# Reading a nanobody interface, mutation by mutation

The starting design is a 123-residue nanobody (VHH) set against a DUF3107 domain-containing protein.

Target sequence: MDVKIGVTDSNRELVVSSASQPDEIEALVAKSLEDPKGTLTLVDDKGRRVIVPSARIAYVEIAPSDTRRVGFAVTA

Starting design: EVQLVESGGGLVQPGGSLTLSCAASGFPVGSYTMAWYRQAPGKKRELVAGILPSGITIYMDSVKGRFTISRDNAKNSVYLQMNSLRAEDTAVYYCATSPRYVIFRYEPENMLWGQGTLVTVSS

A model of the two together, with the target as the first chain:
């Protein structure tokens, strides 16, 4: 799955291809949001570490790597 | 159609308590991050608390220990229990979600918002 991170004061969106479960990513992101002096560290599927200061995180999206055709649907 | 409707706001004395409700329609609240924001006069809208699909909750420092967010999937509703209220908690409170983001702090685009409910904390 892809973890997409929006960074404040930047047009760039970081994308991390992760083998972790969505719940694991949620826990990491929640912890970093409650610690504004800390960091979010994700490891991609090649073992590379992506480190983002917690205060710089504007948003996080968890998405399937190649299924953007459906997007996020909310129907009655 | 998708909709969020807040309720439960009102006038309360300092030290008092209120419970806000957010009724969602058109989508299941358990599948998306649900959040409460507030906007005080002359200030930007700020995140207060959130609950993620996994059930993990997030609180900003200003409300931690005093506010509790919860979710009832059967009623498709989210609640904010506010205790030990202070004058600085006076604001319009908004229920919000994103069809896209699991975490949102600074009002990213494409948020679904309710119309808001006013909470006034005054002697």
């Amino acid at each position: 799955m892809d973890v997409k991170i929006g960074v404040t004061d930047s047009n760039r969106e970081l994308v991390v291809s992760s083998a972790s479960q969505p719940d694991e990513i949620e826990a990491l992101v929640a912890k970093s949001l409650e610690d504004p002096k800390g960091t979010l560290t994700l490891v991609d599927d090649k073992g590379r570490r992506v480190i983002v200061p917690s205060a710089r995180i504007a948003y996080v999206e968890i998405a399937p790597s190649d299924t953007r055709r459906v997007g996020f649907a909310v129907t009655a | 159609e998708v909709q969020l409707v807040e309720s439960g706001g009102g006038l309360v004395q300092p030290g008092g308590s209120l419970t806000l409700s957010c009724a969602a329609s058109g989508f299941p609240v358990g599948s998306y991050t649900m959040a409460w924001y507030r906007q005080a006069p002359g200030k930007k809208r700020e995140l207060v608390a959130g609950i993620l699909p996994s059930g993990i909750t997030i609180y900003m420092d200003s409300v931690k220990g005093r506010f509790t967010i919860s979710r009832d999937n059967a009623k498709n509703s989210v609640y904010l229990q506010m205790n030990s209220l202070r004058a600085e908690d006076t604001a319009v409170y908004y229920c919000a979600t994103s069809p896209r983001y699991v975490i949102f702090r600074y009002e990213p685009e494409n948020m679904l918002w309710g119309q808001g409910t006013l909470v006034t904390v005054s002697s």

Every structure and binding outcome here is computed, and none is measured. Residues are numbered sequentially along each chain, without an antibody numbering scheme.

The binder sits mainly on two loops. CDR2 lies along a target helix: binder Leu52, Ile56 and Ile58 cover target Glu26, Ala27, Ala30 and Glu34, while binder Ser54 hydrogen-bonds to target Glu26. CDR3 follows a target strand, where binder Val102 and Ile103 pair backbones with target Val60, and binder Arg105 does so with target Ala58. Binder Arg100 forms salt bridges with target Glu13 and Glu61.

Mutations are always in the binder. Each variant is built on and compared with the best design so far, called the reference.

## Pro53Ile + Val102Thr

Pro53Ile + Val102Thr is predicted to perform on par with the reference, the starting design. Binder position 53 only grazes target Glu26 either way. Threonine, a polar counterpart of valine, keeps the backbone pairing with target Val60 and trades packing there for a hydrogen bond to the target Ile62 backbone. Gains and losses may cancel, and neither mutation is kept.

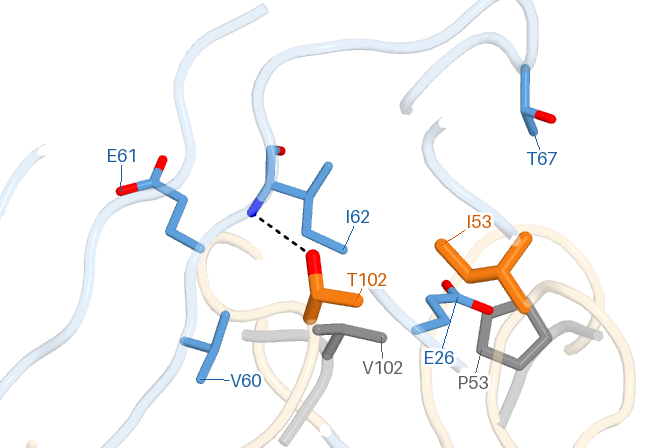
Val102Thr and Pro53Ile, with old side chains gray, new ones orange, and target Glu26, Val60, Glu61 and Ile62 blue. Here and below, any dashes link polar atoms that lie close in one sampled model; the text follows the consensus of the predictions, so the two can differ.

## Ile56Phe + Ile103Val

For Ile56Phe + Ile103Val, we'd expect binding comparable to the reference's. The larger phenylalanine reaches target Ala30 as well as Ala27. The smaller valine retains isoleucine's contacts with target Val29, Leu33 and Val60, which may be why trimming it is tolerated. The reference stays.

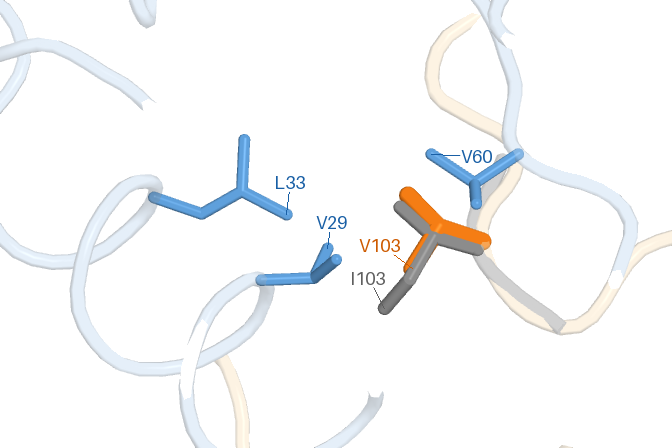
Ile103Val beside target Val29, Leu33 and Val60.

## Phe104Tyr

The Phe104Tyr variant is modelled to bind about as strongly as the reference. Phenylalanine only brushes target Ala58 and Tyr59, whereas tyrosine rests against the latter. Neighboring CDR3 residues both gain and lose contacts, and the mutation is not kept.

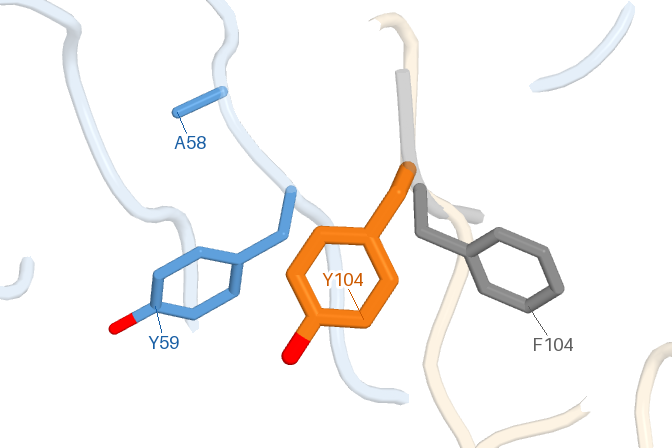
Phe104Tyr beside target Ala58 and Tyr59.

## Val102Tyr + Tyr106Ser

Following Val102Tyr + Tyr106Ser, the binder is expected to hold the target less tightly. In the reference, binder Val102 sits among target Glu26, Val60 and Ile62, and binder Tyr106 against target Thr8 and Ala58. The variant cannot be placed reliably, so crowding at 102 and lost packing at 106 are only possibilities. Both mutations are dropped.

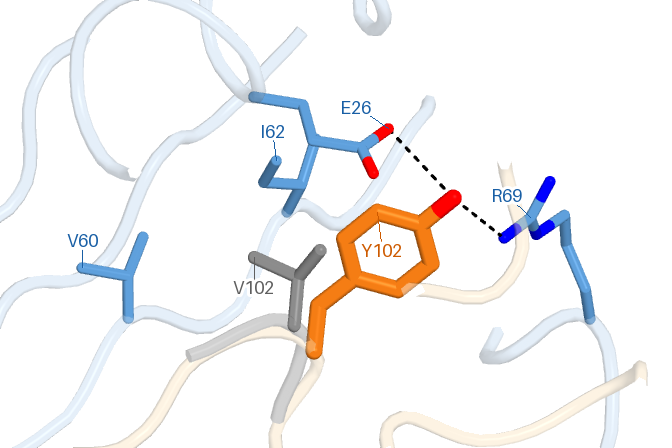
Val102Tyr with target Glu26, Val60, Ile62 and Arg69.

## Leu52Phe + Tyr101Val

After Leu52Phe + Tyr101Val, predicted binding improves. Phenylalanine keeps leucine's contact with target Glu26. Where tyrosine lies across target Tyr59, Val60 and Glu61, valine packs against target Ile62 and pairs with its backbone, while binder Val102 loses its bond to target Val60. Valine favors extended backbones and may suit this altered pairing, though the two mutations' effects cannot be separated. This variant becomes the reference.

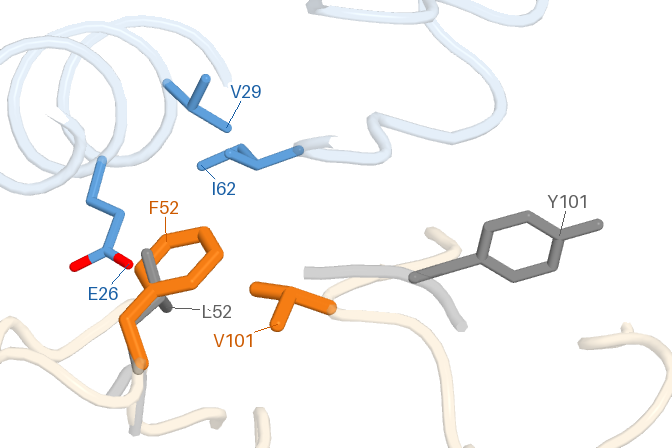
Tyr101Val and Leu52Phe with target Glu26, Val29 and Ile62, the old binder laid onto the new pose.

## Arg105Pro

Against the target, Arg105Pro is predicted to perform better than the reference. Arginine hydrogen-bonds to the backbones of target Ser54, Ile57 and Ala58. Proline gives up those bonds and rests on target Leu33, which gains contact with binder Ile103 and loses it with binder Met60. Nonpolar packing and a stiffer loop plausibly outweigh the lost bonds. The mutation is carried forward.

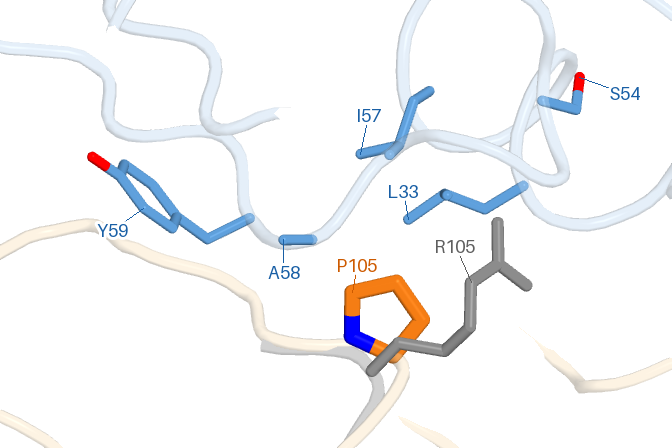
Arg105Pro with target Leu33, Ser54, Ile57 and Ala58.

## Ile58Pro + Arg100Met

For Ile58Pro + Arg100Met, we'd expect far weaker binding. Proline still touches target Ala30 and Leu33, but uncharged methionine cannot keep arginine's salt bridge to target Glu61. Binder Pro105 also loses target Leu33. The missing charge, backbone strain from the new proline, or both could be responsible. The reference stands.

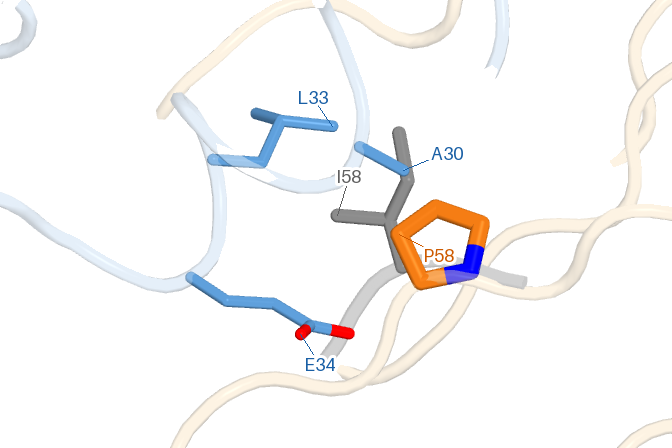
Ile58Pro beside target Ala30, Leu33 and Glu34.

## Pro105Arg + Tyr106Gly

The Pro105Arg + Tyr106Gly variant is computed to bind far less strongly than the reference. Proline's contact with target Leu33 disappears, neither new residue holds the target steadily, and the binder shifts. Removing proline and adding glycine both free the backbone, so the loop may lose its shape. Neither is kept.

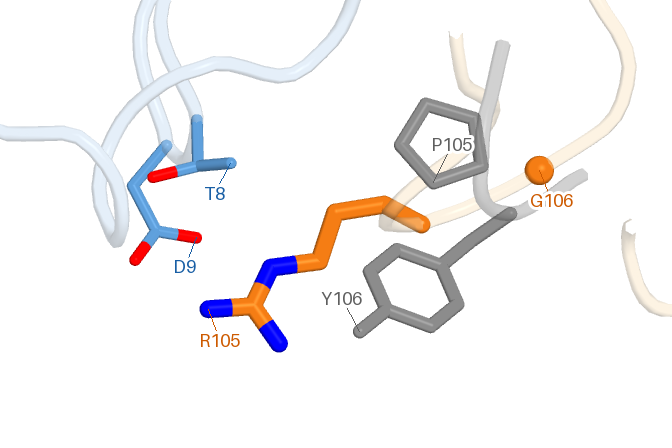
Pro105Arg and Tyr106Gly with target Thr8 and Asp9, the old binder laid onto the new pose.

## Phe104Tyr on the current reference

Following Phe104Tyr, the binder is expected to bind about as tightly as the reference. Either ring now lies against target Tyr59, and the added hydroxyl brings no evident benefit. Phenylalanine stays.

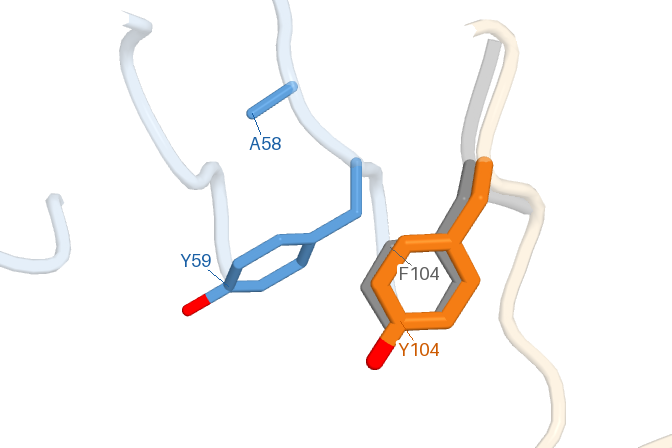
Phe104Tyr with target Ala58 and Tyr59.

## Phe52Leu + Ile58Leu

After Phe52Leu + Ile58Leu, predicted binding deteriorates sharply. In this reference binder Phe52 reaches target Glu26 and Val29, while leucine reaches only Glu26. Binder position 58 exchanges target Leu33 for Glu34, and CDR3 loses some packing too. The missing ring may matter, but this pair does not isolate it. Both mutations are dropped.

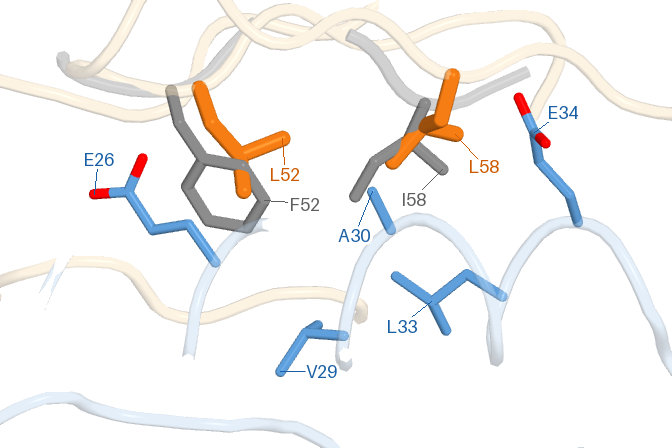
Ile58Leu and Phe52Leu with target Glu26, Val29, Ala30, Leu33 and Glu34.

## Ile58Met + Pro99Leu

Ile58Met + Pro99Leu is predicted to perform worse than the reference. Methionine keeps target Ala30 and Leu33 and adds Glu34, but leucine loses proline's contact with target Phe72. Binder Phe104 also comes off target Tyr59, so a disturbed CDR3 may outweigh the added helix contact. The reference is unchanged.

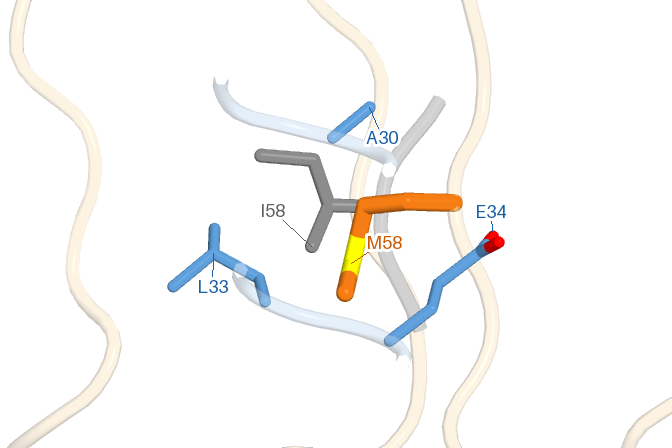
Ile58Met beside target Ala30, Leu33 and Glu34.

## Ser54Asn + Val102Trp

For Ser54Asn + Val102Trp, we'd expect much weaker binding. In the reference, the serine hydrogen-bonds to target Glu26 and the valine fits against target Tyr59, Val60 and Glu61. Both replacements are larger and may not fit, but the variant yields no dependable structure in which to check. Neither is kept.

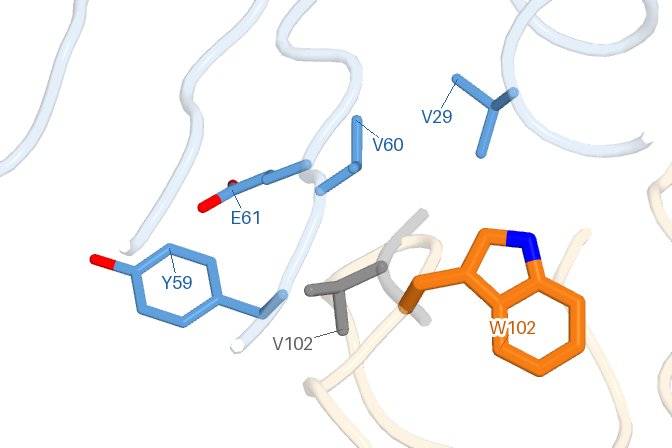
Val102Trp with target Val29, Tyr59, Val60 and Glu61, the variant laid onto the earlier design's pose.

## Ser54Ile

The Ser54Ile variant is modelled to bind far less strongly than the reference. Serine sits against target Asp23 and hydrogen-bonds to target Glu26. Isoleucine brings nonpolar bulk and no hydroxyl to this acidic patch, a likely mismatch, although its placement is too uncertain to show new contacts. The loss belongs to this position alone, and serine stays.

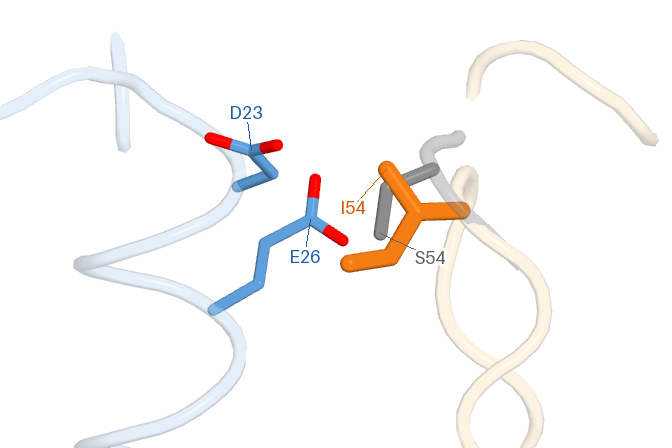
Ser54Ile beside target Asp23 and Glu26.

## Tyr106Val

Following Tyr106Val, the binder is expected to bind less tightly. Tyrosine only skims target Ala55, Ile57 and Ala58, and valine makes no lasting contact. Such light contacts do not readily explain the loss. Tyrosine is retained.

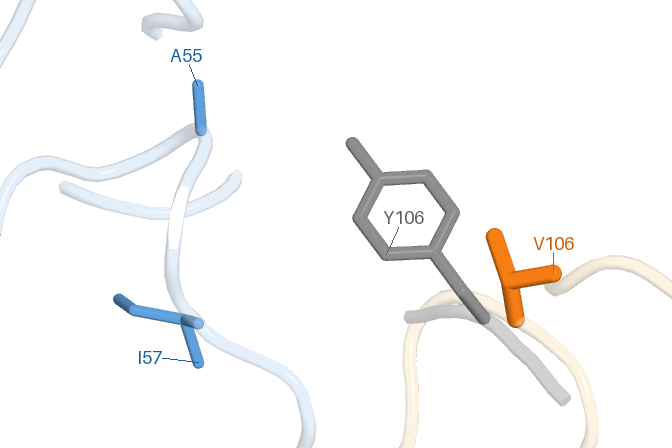
Tyr106Val near target Ala55 and Ile57.

## Phe52Leu + Val101Tyr

After Phe52Leu + Val101Tyr, computed binding deteriorates greatly. Leucine loses target Val29, and tyrosine trades valine's packing and backbone bond with target Ile62 for contact with target Tyr59. Binder Val102 regains its bond to target Val60. This reversal of the earlier pair suggests that the Ile62 pairing, the Phe52 ring or both are valuable. The reference stands.

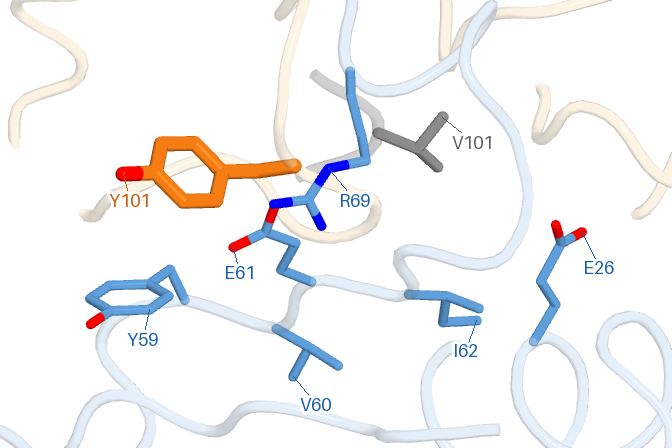
Val101Tyr with target Tyr59, Val60, Glu61 and Ile62.

## Val101Arg + Val102Thr

Val101Arg + Val102Thr is predicted to perform far worse than the reference. Both new residues merely brush the target, the backbone bond to target Ile62 goes, and the binder moves. Binder Arg100 also loses its salt bridge to target Glu61. Polar side chains at both positions apparently unseat the loop, and neither is kept.

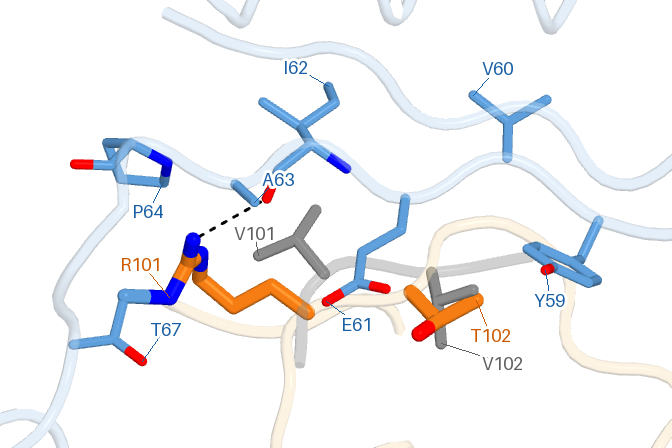
Val101Arg and Val102Thr with target Tyr59, Val60, Glu61, Ile62 and Thr67.

## Phe104Met + Tyr106Lys

For Phe104Met + Tyr106Lys, we'd expect weaker binding. Methionine keeps the contact with target Tyr59, and lysine reaches target Thr8 in place of tyrosine's light contacts. Mixed changes elsewhere give no clear cause, though the result agrees with the cost of replacing binder Tyr106 alone. Both mutations are dropped.

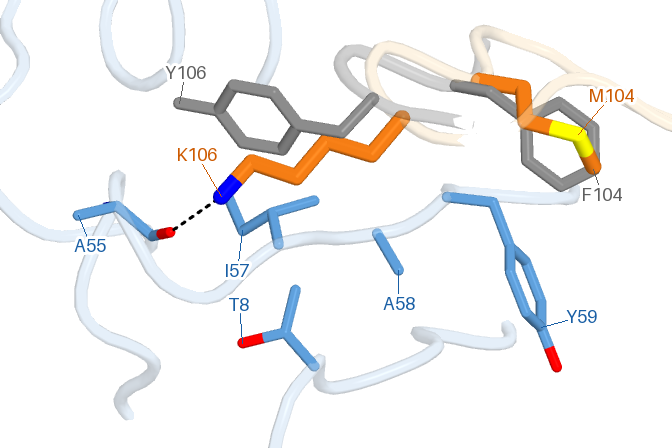
Tyr106Lys and Phe104Met with target Thr8, Ala55, Ile57, Ala58 and Tyr59.

## Phe52Leu + Val102Thr

The Phe52Leu + Val102Thr variant is computed to bind much less strongly than the reference. Leucine again loses target Val29. Threonine pairs backbones with target Val60 but gives up valine's packing along the strand. Val102Thr is tolerated alongside Pro53Ile in the starting design, so the cost may come from Phe52Leu or from threonine's changed surroundings. The reference stays.

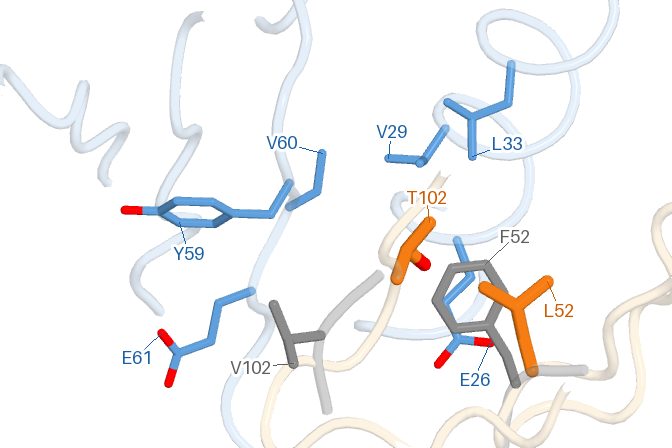
Val102Thr and Phe52Leu with target Glu26, Val29, Tyr59, Val60 and Glu61.

## Thr57Ala + Ile58Leu

Following Thr57Ala + Ile58Leu, the binder is expected to bind more tightly. Binder position 57 hardly meets target Ala30 and Glu34 before or after, while leucine keeps target Ala30 and exchanges Leu33 for Glu34. These contacts neither explain the gain nor assign it to one mutation. Leucine can evidently be accommodated here, which casts suspicion on Phe52Leu in their earlier pairing. Both mutations are carried forward.

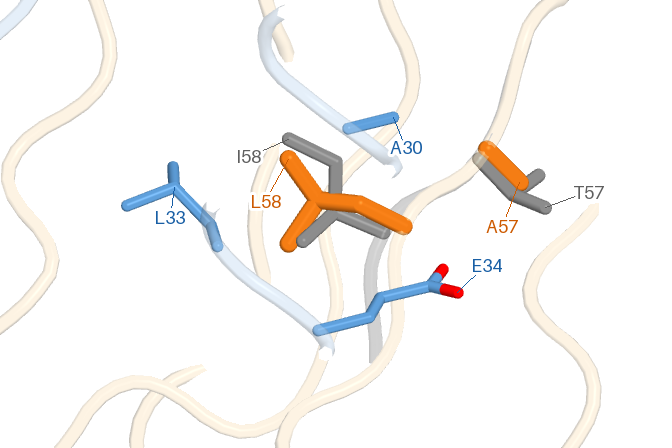
Ile58Leu and Thr57Ala beside target Ala30, Leu33 and Glu34.

## The resulting design

The best design carries Leu52Phe + Thr57Ala + Ile58Leu + Tyr101Val + Arg105Pro. It is predicted to bind far better than the start, with moderate confidence in the modelled interface.

Final sequence: EVQLVESGGGLVQPGGSLTLSCAASGFPVGSYTMAWYRQAPGKKRELVAGIFPSGIALYMDSVKGRFTISRDNAKNSVYLQMNSLRAEDTAVYYCATSPRVVIFPYEPENMLWGQGTLVTVSS

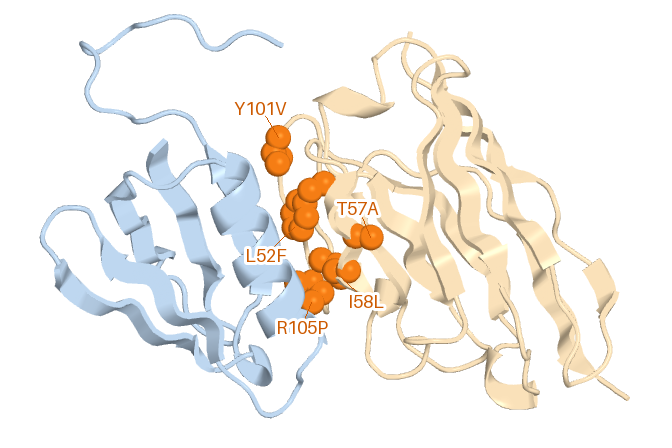
The whole final complex, with the target pale blue, the binder pale orange and side chains that differ from the start as orange spheres.

## What this target wants from a binder

Along the target helix, the predictions favor a small hydrogen-bonding serine at binder position 54, facing target Asp23 and Glu26. Around it they favor nonpolar packing: binder Phe52 reaching target Val29, and binder Leu58, accompanied by Ala57, over target Ala30 and Glu34.

Along the target strand, they favor compact, branched, nonpolar residues at binder positions 101 to 103, with backbone bonds to target Ile62 and Val60, and a positive Arg100 opposite target Glu61. They also favor proline at binder position 105 against target Leu33, and tyrosine at 106. Phenylalanine and tyrosine serve about equally at 104.

The clearest changes to avoid, each predicted to weaken binding alone, are isoleucine at binder position 54 and valine at 106. Evidence from pairs also argues against large aromatics at 102, leucine at 52, polar residues at both 101 and 102, proline at 58 combined with loss of the charge at 100, and a more flexible backbone at 105 and 106.